# Fitting a helical minibinder to an archaeal MoaD/ThiS family protein

The site on this MoaD/ThiS family protein, from a Candidatus Bathyarchaeota archaeon, poses a mixed chemical problem. Its strands and loops expose hydrophobic side chains, but among them lie charged groups and glycines, which offer only backbone. A binder has to cover the greasy surface without stranding the polar atoms around it. No experiment stands behind what follows: the structures and every verdict on binding are computed.

The target sequence is: MEVRIRYLSREMAKLFGSDKKREIISLSDNAKYEDLLNLLNEKYKKAVETLYGGKYREMMSDVFMFICEGNFVEGMSDKKINPNSEVLVAYADIGG

The 87-residue starting binder is: SRRRYRRFRRRLLSKFSRRGGAERLASFLAPEELEDLIEALASAAEKSGPPEVRRRAARIKEEARRAGSDSTRQRRVWEKFIRLIRQ

Modelled complex:
């Protein structure tokens, strides 16, 4: 299945290895949102390693919100992905 | 449902755990990007909130559309949204 991702800004997209604010990610047809989050985390780890070496230590879940169909994706990780939906990736301003 | 809204609210507020965190995020965004964020989060509140929250979230979405590229107006709309969520 193809999953549509929209990064809120190009700077956010770079942190997931994308030159564009919109990206299409391929997953298995029965993928759950946990599978998407795991793939996004791998993209994030690769991108921050490339951009900052080993000095950047912020967890993806501490830096970003993932929003789909009016829900935080993290709160529905065990649900099957809706292929007609778009996942918004946005910064969270973490104070903790 | 009411549990769904409380979970959404708690998760969102944990992301902005300190005063000024939500305001700082808005300062990094162009007005169009802030409008997109407001639309996404207010739509979430509109789907899961009690009737008053749903009505206020819908009005906040309209205000963000009217604000367009006006950075000051978009930040004021964002502040209204954050105040809604904190209540």
């Amino acid at each position: 299945m193809e999953v549509r991702i929209r990064y809120l800004s190009r700077e956010m997209a770079k942190l997931f290895g994308s030159d564009k604010k919109r990206e299409i990610i391929s997953l298995s047809d029965n993928a759950k949102y946990e599978d998407l989050l795991n793939l996004l985390n791998e993209k994030y780890k690769k991108a921050v390693e490339t951009l900052y070496g080993g000095k950047y230590r912020e967890m993806m879940s501490d830096v970003f919100m993932f929003i789909c169909e009016g829900n935080f994706v993290e709160g529905m990780s065990d649900k099957k992905i809706n292929p007609n939906s778009e996942v918004l990736v946005a910064y969270a301003d973490i104070g903790g | 449902s009411r549990r769904r809204y409380r979970r959404f609210r708690r998760r969102l507020l944990s992301k902005f755990s300190r005063r000024g965190g939500a305001e700082r995020l808005a300062s990094f965004l162009a007005p169009e990007e802030l409008e997109d964020l407001i639309e996404a989060l207010a739509s979430a509140a509109e789907k899961s909130g009690p009737p008053e929250v749903r009505r206020r979230a819908a009005r906040i979405k309209e205000e963000a559309r009217r604000a367009g590229s006006d950075s000051t107006r978009q930040r004021r709309v964002w502040e209204k949204f954050i105040r809604l969520i904190r209540q």

In the starting model, binder helix 1 lays Phe8, Arg11 and Leu12 against target Phe72. Helix 2 meets target Tyr91 and Asp93, while helix 3 runs past target Arg6, Leu8, Ile67 and Gly70. Every substitution is made in the binder, and each candidate is built on the best design so far and compared with it.

1. Ala40Glu replaces a small helix 3 residue that only grazes target Leu88. Computed binding is essentially unchanged, so alanine stays. The glutamate lies against Leu88 and forms a salt bridge with target Arg6. That arginine already pairs with binder Asp36, so another acid may add little.

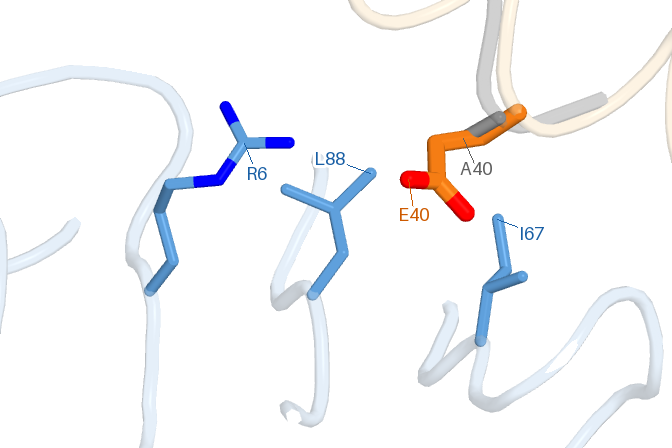
Ala40Glu beside target Arg6, Ile67 and Leu88, with the old side chain gray, the new one orange and target residues blue. Here and below, any dashes link polar atoms that lie close in one sampled model; some don't hold up in repeat predictions, and the text doesn't count them.

2. Lys47Ile changes a residue farther along helix 3 that brushes target Glu69. Computed binding holds level, and lysine is retained. Isoleucine finds no lasting contact, which suggests that the lysine's marginal one contributes little here.

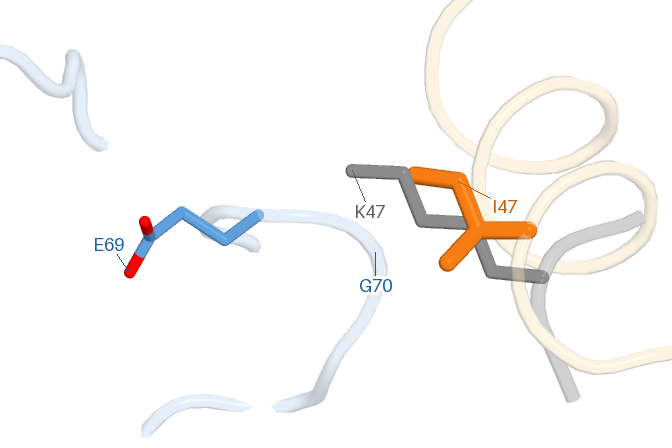
Lys47Ile with target Glu69 and Gly70.

3. Ala44Gly removes the helix 3 methyl group that rests on target Gly70. Computed binding goes up sharply, and this becomes the best design so far. Glycine hardly touches Gly70, but elsewhere binder Lys15 and Arg18 gain backbone hydrogen bonds with target Asp93. The methyl probably props the helix away from the target loop, and its removal lets the whole binder settle.

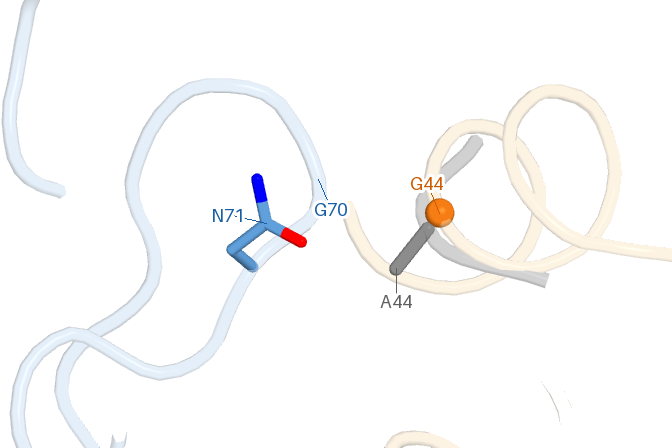
Ala44Gly with target Gly70 and Asn71.

4. Lys15Met alters a helix 1 residue that lies against target Met65 and Ala92, pairs with Glu74 and shares a backbone hydrogen bond with Asp93. Computed binding goes down, and lysine stays. Methionine keeps the nonpolar and backbone contacts and adds target Phe72, but it cannot pair with Glu74, and binder Arg18 loses its hold on Asp93. New salt bridges, from binder Arg11 to Glu74 and binder Glu33 to target Lys21, do not compensate. Position 15 seems to need a polar tip.

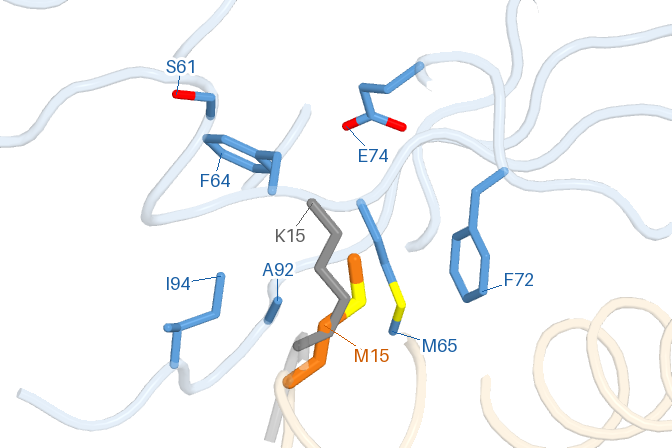
Lys15Met among target Met65, Phe72, Glu74 and Ala92.

5. Ser43Thr adds a methyl group to a helix 3 residue with no persistent target contact. Computed binding goes up, and the substitution is carried forward. Threonine now rests against target Gly70, plausibly filling a small gap beside the exposed backbone of that loop.

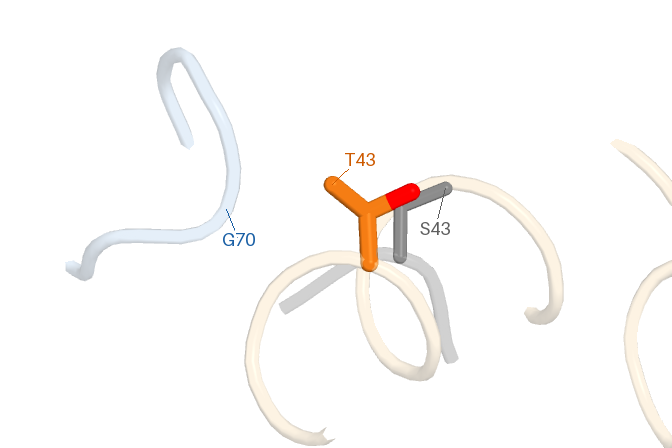
Ser43Thr with target Gly70.

6. Ser69Gly trims a binder loop residue that lies clear of the target. There is no appreciable shift in computed binding, and serine remains. Glycine makes no contact either, as one would expect this far from the interface.

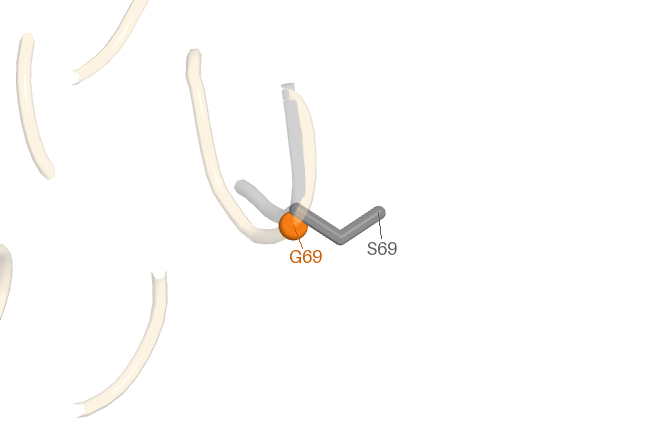
Ser69Gly, with no target residue near enough to draw.

7. Leu41Phe enlarges the helix 3 side chain seated against target Ile67 and Phe72. Computed binding goes down steeply, so leucine is kept. The ring holds both contacts and reaches target Met65, but binder Lys15 loses its salt bridge to Glu74 and its hydrogen bonds to the backbone of target Ser61 and Phe64. The extra bulk probably disturbs the seating of helix 1.

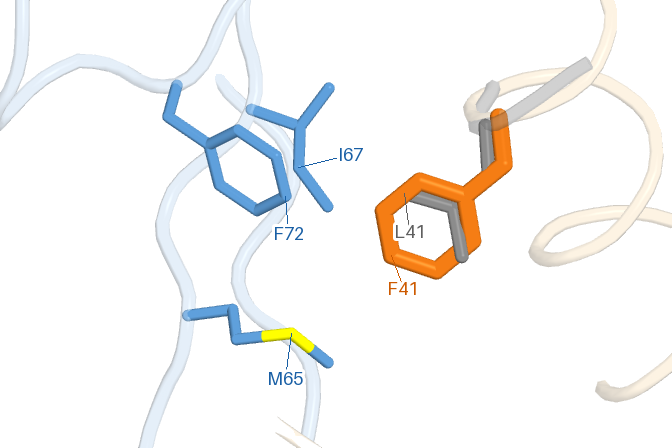
Leu41Phe with target Met65, Ile67 and Phe72.

8. Lys15Tyr replaces the lysine that bonds to the backbone of target Ser61, Phe64 and Asp93, pairs with Glu74 and leans on Met65 and Ala92. Computed binding comes out about even, and lysine stays. Tyrosine gives up the Ser61 and Phe64 bonds, but covers Met65, Phe72 and Ala92 and hydrogen-bonds to Glu74; binder Glu33 also pairs with target Lys21. Set beside methionine, this suggests that a polar partner for Glu74 matters more than a positive charge as such.

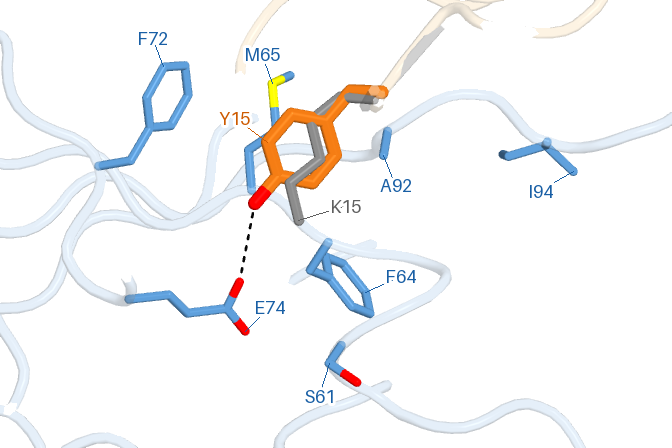
Lys15Tyr among target Ser61, Phe64, Met65, Phe72, Glu74 and Ala92.

9. Arg18Glu reverses the charge of a loop residue that pairs with target Asp93 and lies against Gly95. Computed binding scarcely moves, and arginine is retained. Glutamate only skims those residues, and binder Phe16 loses contact with target Met65. The contacts do not explain why these losses cost so little.

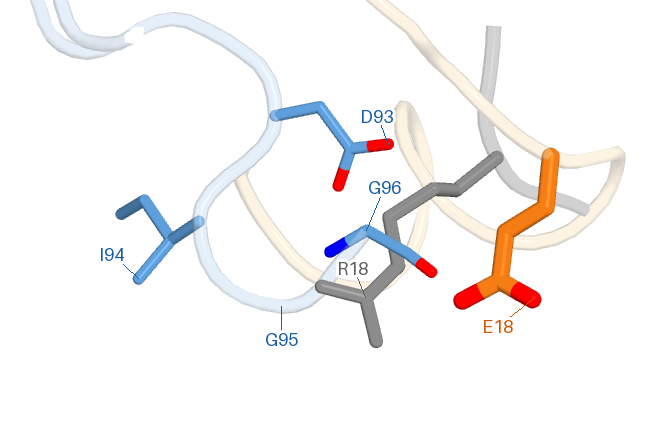
Arg18Glu beside the target segment from Asp93 to Gly96.

10. Ala40Ile puts a branched hydrophobic side chain where alanine now touches target Ile67. The result is a large drop in computed binding, and alanine stays. Isoleucine contacts both Ile67 and Leu88, which looks attractive on paper. Since the longer glutamate was tolerated, albeit in an earlier design, the likely trouble is branching close to the helix backbone rather than size alone.

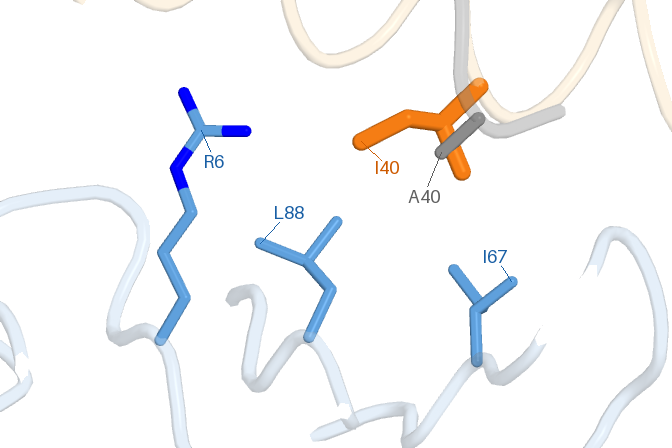
Ala40Ile with target Arg6, Ile67 and Leu88.

11. Gly44Tyr places an aromatic ring where glycine just skirts target Gly70. Computed binding goes far down, and glycine is kept. The model no longer settles on a reliable arrangement of the complex, so no contacts can be read from it. If even alanine crowds this spot, tyrosine presumably cannot fit.

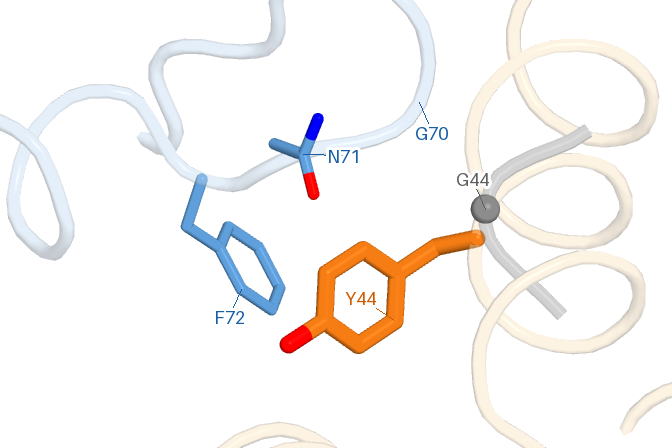
Gly44Tyr with target Gly70, Asn71 and Phe72.

12. Leu25Gly strips away the helix 2 side chain that covers target Tyr91. Down goes computed binding, and leucine remains. Glycine only brushes target Ile94 and Gly95. Binder Phe16 and Trp78 pick up contacts with Ile94, while Lys15 loses its hydrogen bonds to the target backbone. The interface seems to rearrange around the vacancy, and glycine may also loosen the helix.

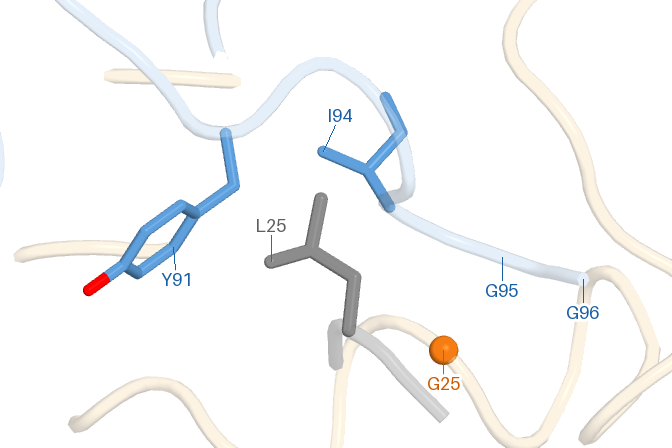
Leu25Gly with target Tyr91, Ile94, Gly95 and Gly96.

13. Leu41Gln sets an amide in place of the leucine against target Ile67 and Phe72. Computed binding falls heavily, so leucine stays. No trustworthy docked structure emerges, probably because a polar group is poorly accommodated on this greasy patch. Taken with phenylalanine, the result implies that both shape and hydrophobicity count here.

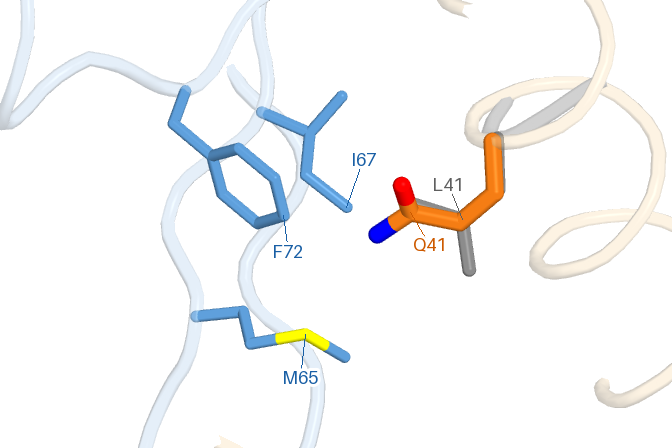
Leu41Gln with target Met65, Ile67 and Phe72.

14. Glu33Asp shortens a helix 3 acid that lies along target Leu8 and Ser9. Computed binding goes down, and glutamate is retained. Aspartate keeps Leu8, loses Ser9 and forms salt bridges with target Arg6 and Lys21. Such exposed ion pairs may be worth less than the longer side chain's fit and greater helix propensity.

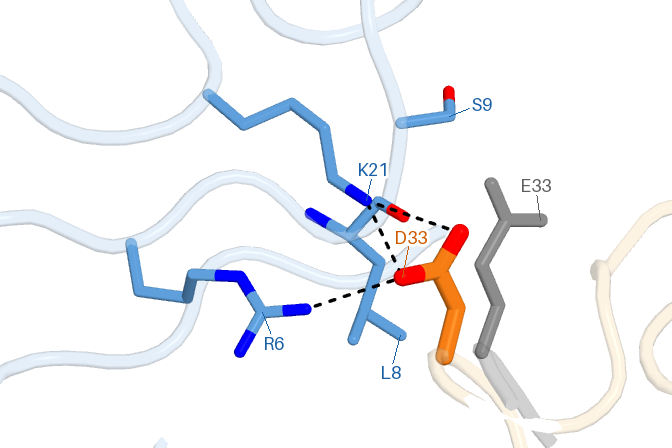
Glu33Asp with target Arg6, Leu8, Ser9 and Lys21.

15. Ala40Ser adds a hydroxyl to the alanine touching target Ile67. This lowers computed binding, and alanine stays. Serine makes only glancing contact with target Ile67, Gly70 and Leu88, so it probably weakens a nonpolar contact without earning a hydrogen bond. Like isoleucine, it is also a poorer helix former than alanine or glutamate.

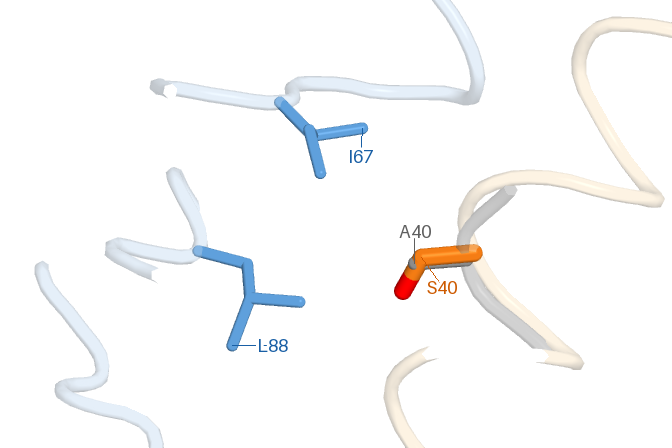
Ala40Ser with target Ile67 and Leu88.

16. Gly21Ala adds a methyl group early in helix 2, where glycine is in faint contact with target Asp93. Computed binding goes up, making this the best design so far. Alanine's own contact is just as faint, but binder Arg24 now hydrogen-bonds to the backbone of target Gly95, binder Phe28 meets Tyr91 and binder Leu37 meets Met65. Lys15 loses its backbone bond to Asp93. The benefit looks indirect, perhaps from a firmer helix that presents its side chains better.

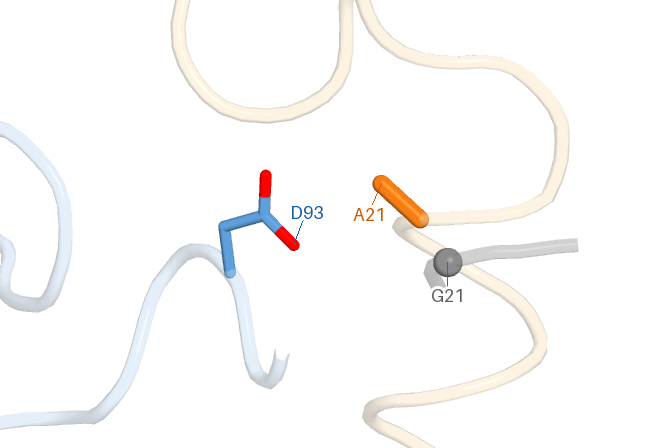
Gly21Ala with target Asp93.

17. Arg18Glu is now made in the design carrying Ala21, where the arginine forms a salt bridge with target Asp93. Computed binding goes down, and arginine is kept. Glutamate lies against target Gly96 instead, and binder Phe28 loses Tyr91. Repulsion from Asp93 is plausible, but the same substitution was neutral before, so its cost apparently depends on how neighbouring helix 2 sits.

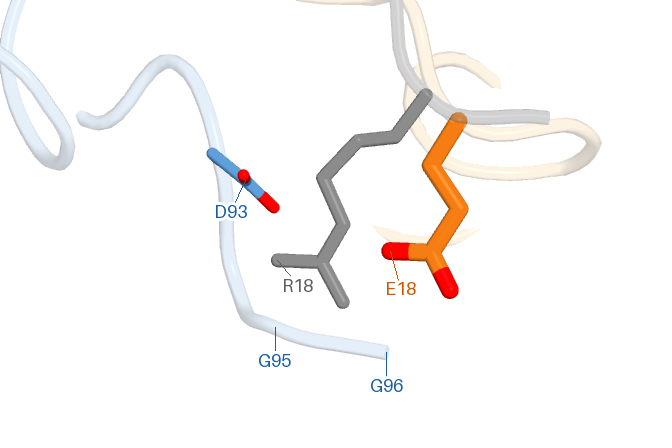
Arg18Glu with target Asp93, Gly95 and Gly96.

18. Arg19Pro changes the next loop residue, which has no regular partner on the target. Computed binding stays about where it was, and arginine remains. Proline makes no steady contact either, and the loop appears to tolerate its restricted backbone.

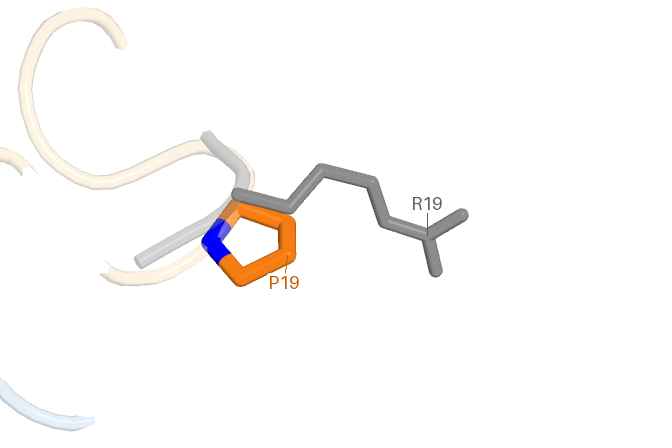
Arg19Pro, with no target residue within drawing range.

19. Ile82Leu swaps isomers in helix 5, away from the target. The candidate is on a par in computed binding and is not adopted. Leucine also stays clear of the interface, so the exchange probably concerns only the binder's own fold.

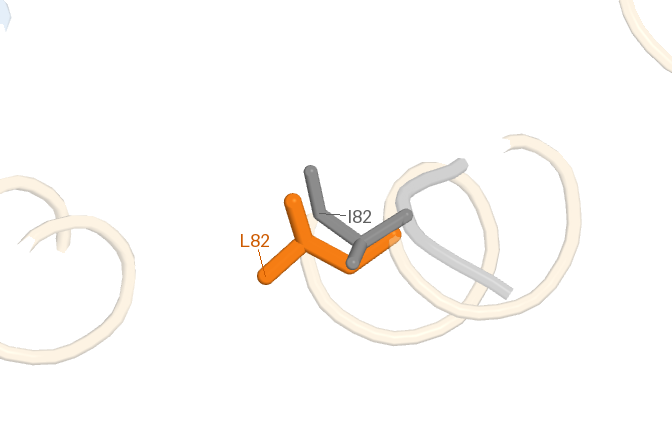
Ile82Leu, with no target residue close enough to appear.

The best design overall is candidate 16, carrying Gly21Ala/Ser43Thr/Ala44Gly. Its interface is confidently modelled, and its predicted binding is far better than the starting design's.

Its sequence is: SRRRYRRFRRRLLSKFSRRGAAERLASFLAPEELEDLIEALATGAEKSGPPEVRRRAARIKEEARRAGSDSTRQRRVWEKFIRLIRQ

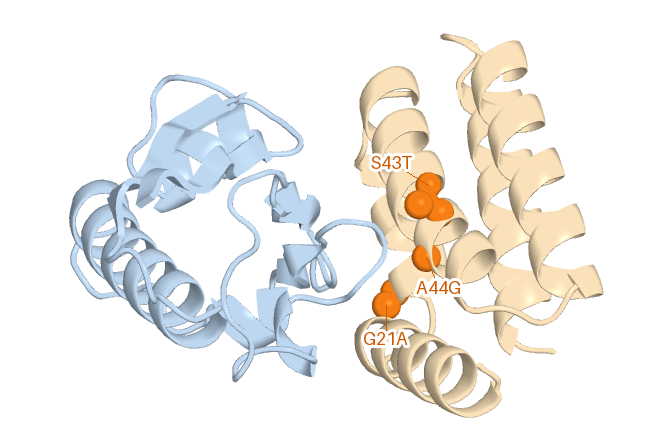
The final complex, with the target pale blue, the binder pale orange and the side chains that differ from the start as orange spheres.

The predictions favor a close, uncrowded fit of helix 3. They prefer leucine at binder position 41 against target Ile67 and Phe72, alanine at 40 against Ile67, and threonine at 43 with glycine at 44 beside target Gly70. At 33, glutamate does better than aspartate next to target Leu8.

On the other side of the interface, they favor a long side chain with a polar tip at binder position 15, either lysine or tyrosine, crossing target Met65 and Ala92 to reach Glu74. Helix 2 does best with alanine at 21 and leucine at 25 over target Tyr91, and in that setting arginine at 18 suits Asp93. Binder Phe8, Arg11 and Leu12 around target Phe72, and Asp36 opposite Arg6, also contribute to the modelled interface, though they were never varied.

What the predictions discourage is bulk at binder position 44, an aromatic ring or an amide at 41, isoleucine or serine at 40, a wholly nonpolar side chain at 15 and glycine in place of Leu25. Extra contacts and salt bridges are no guarantee of a gain on this target, where each predicted improvement comes from adding or removing a single methyl group.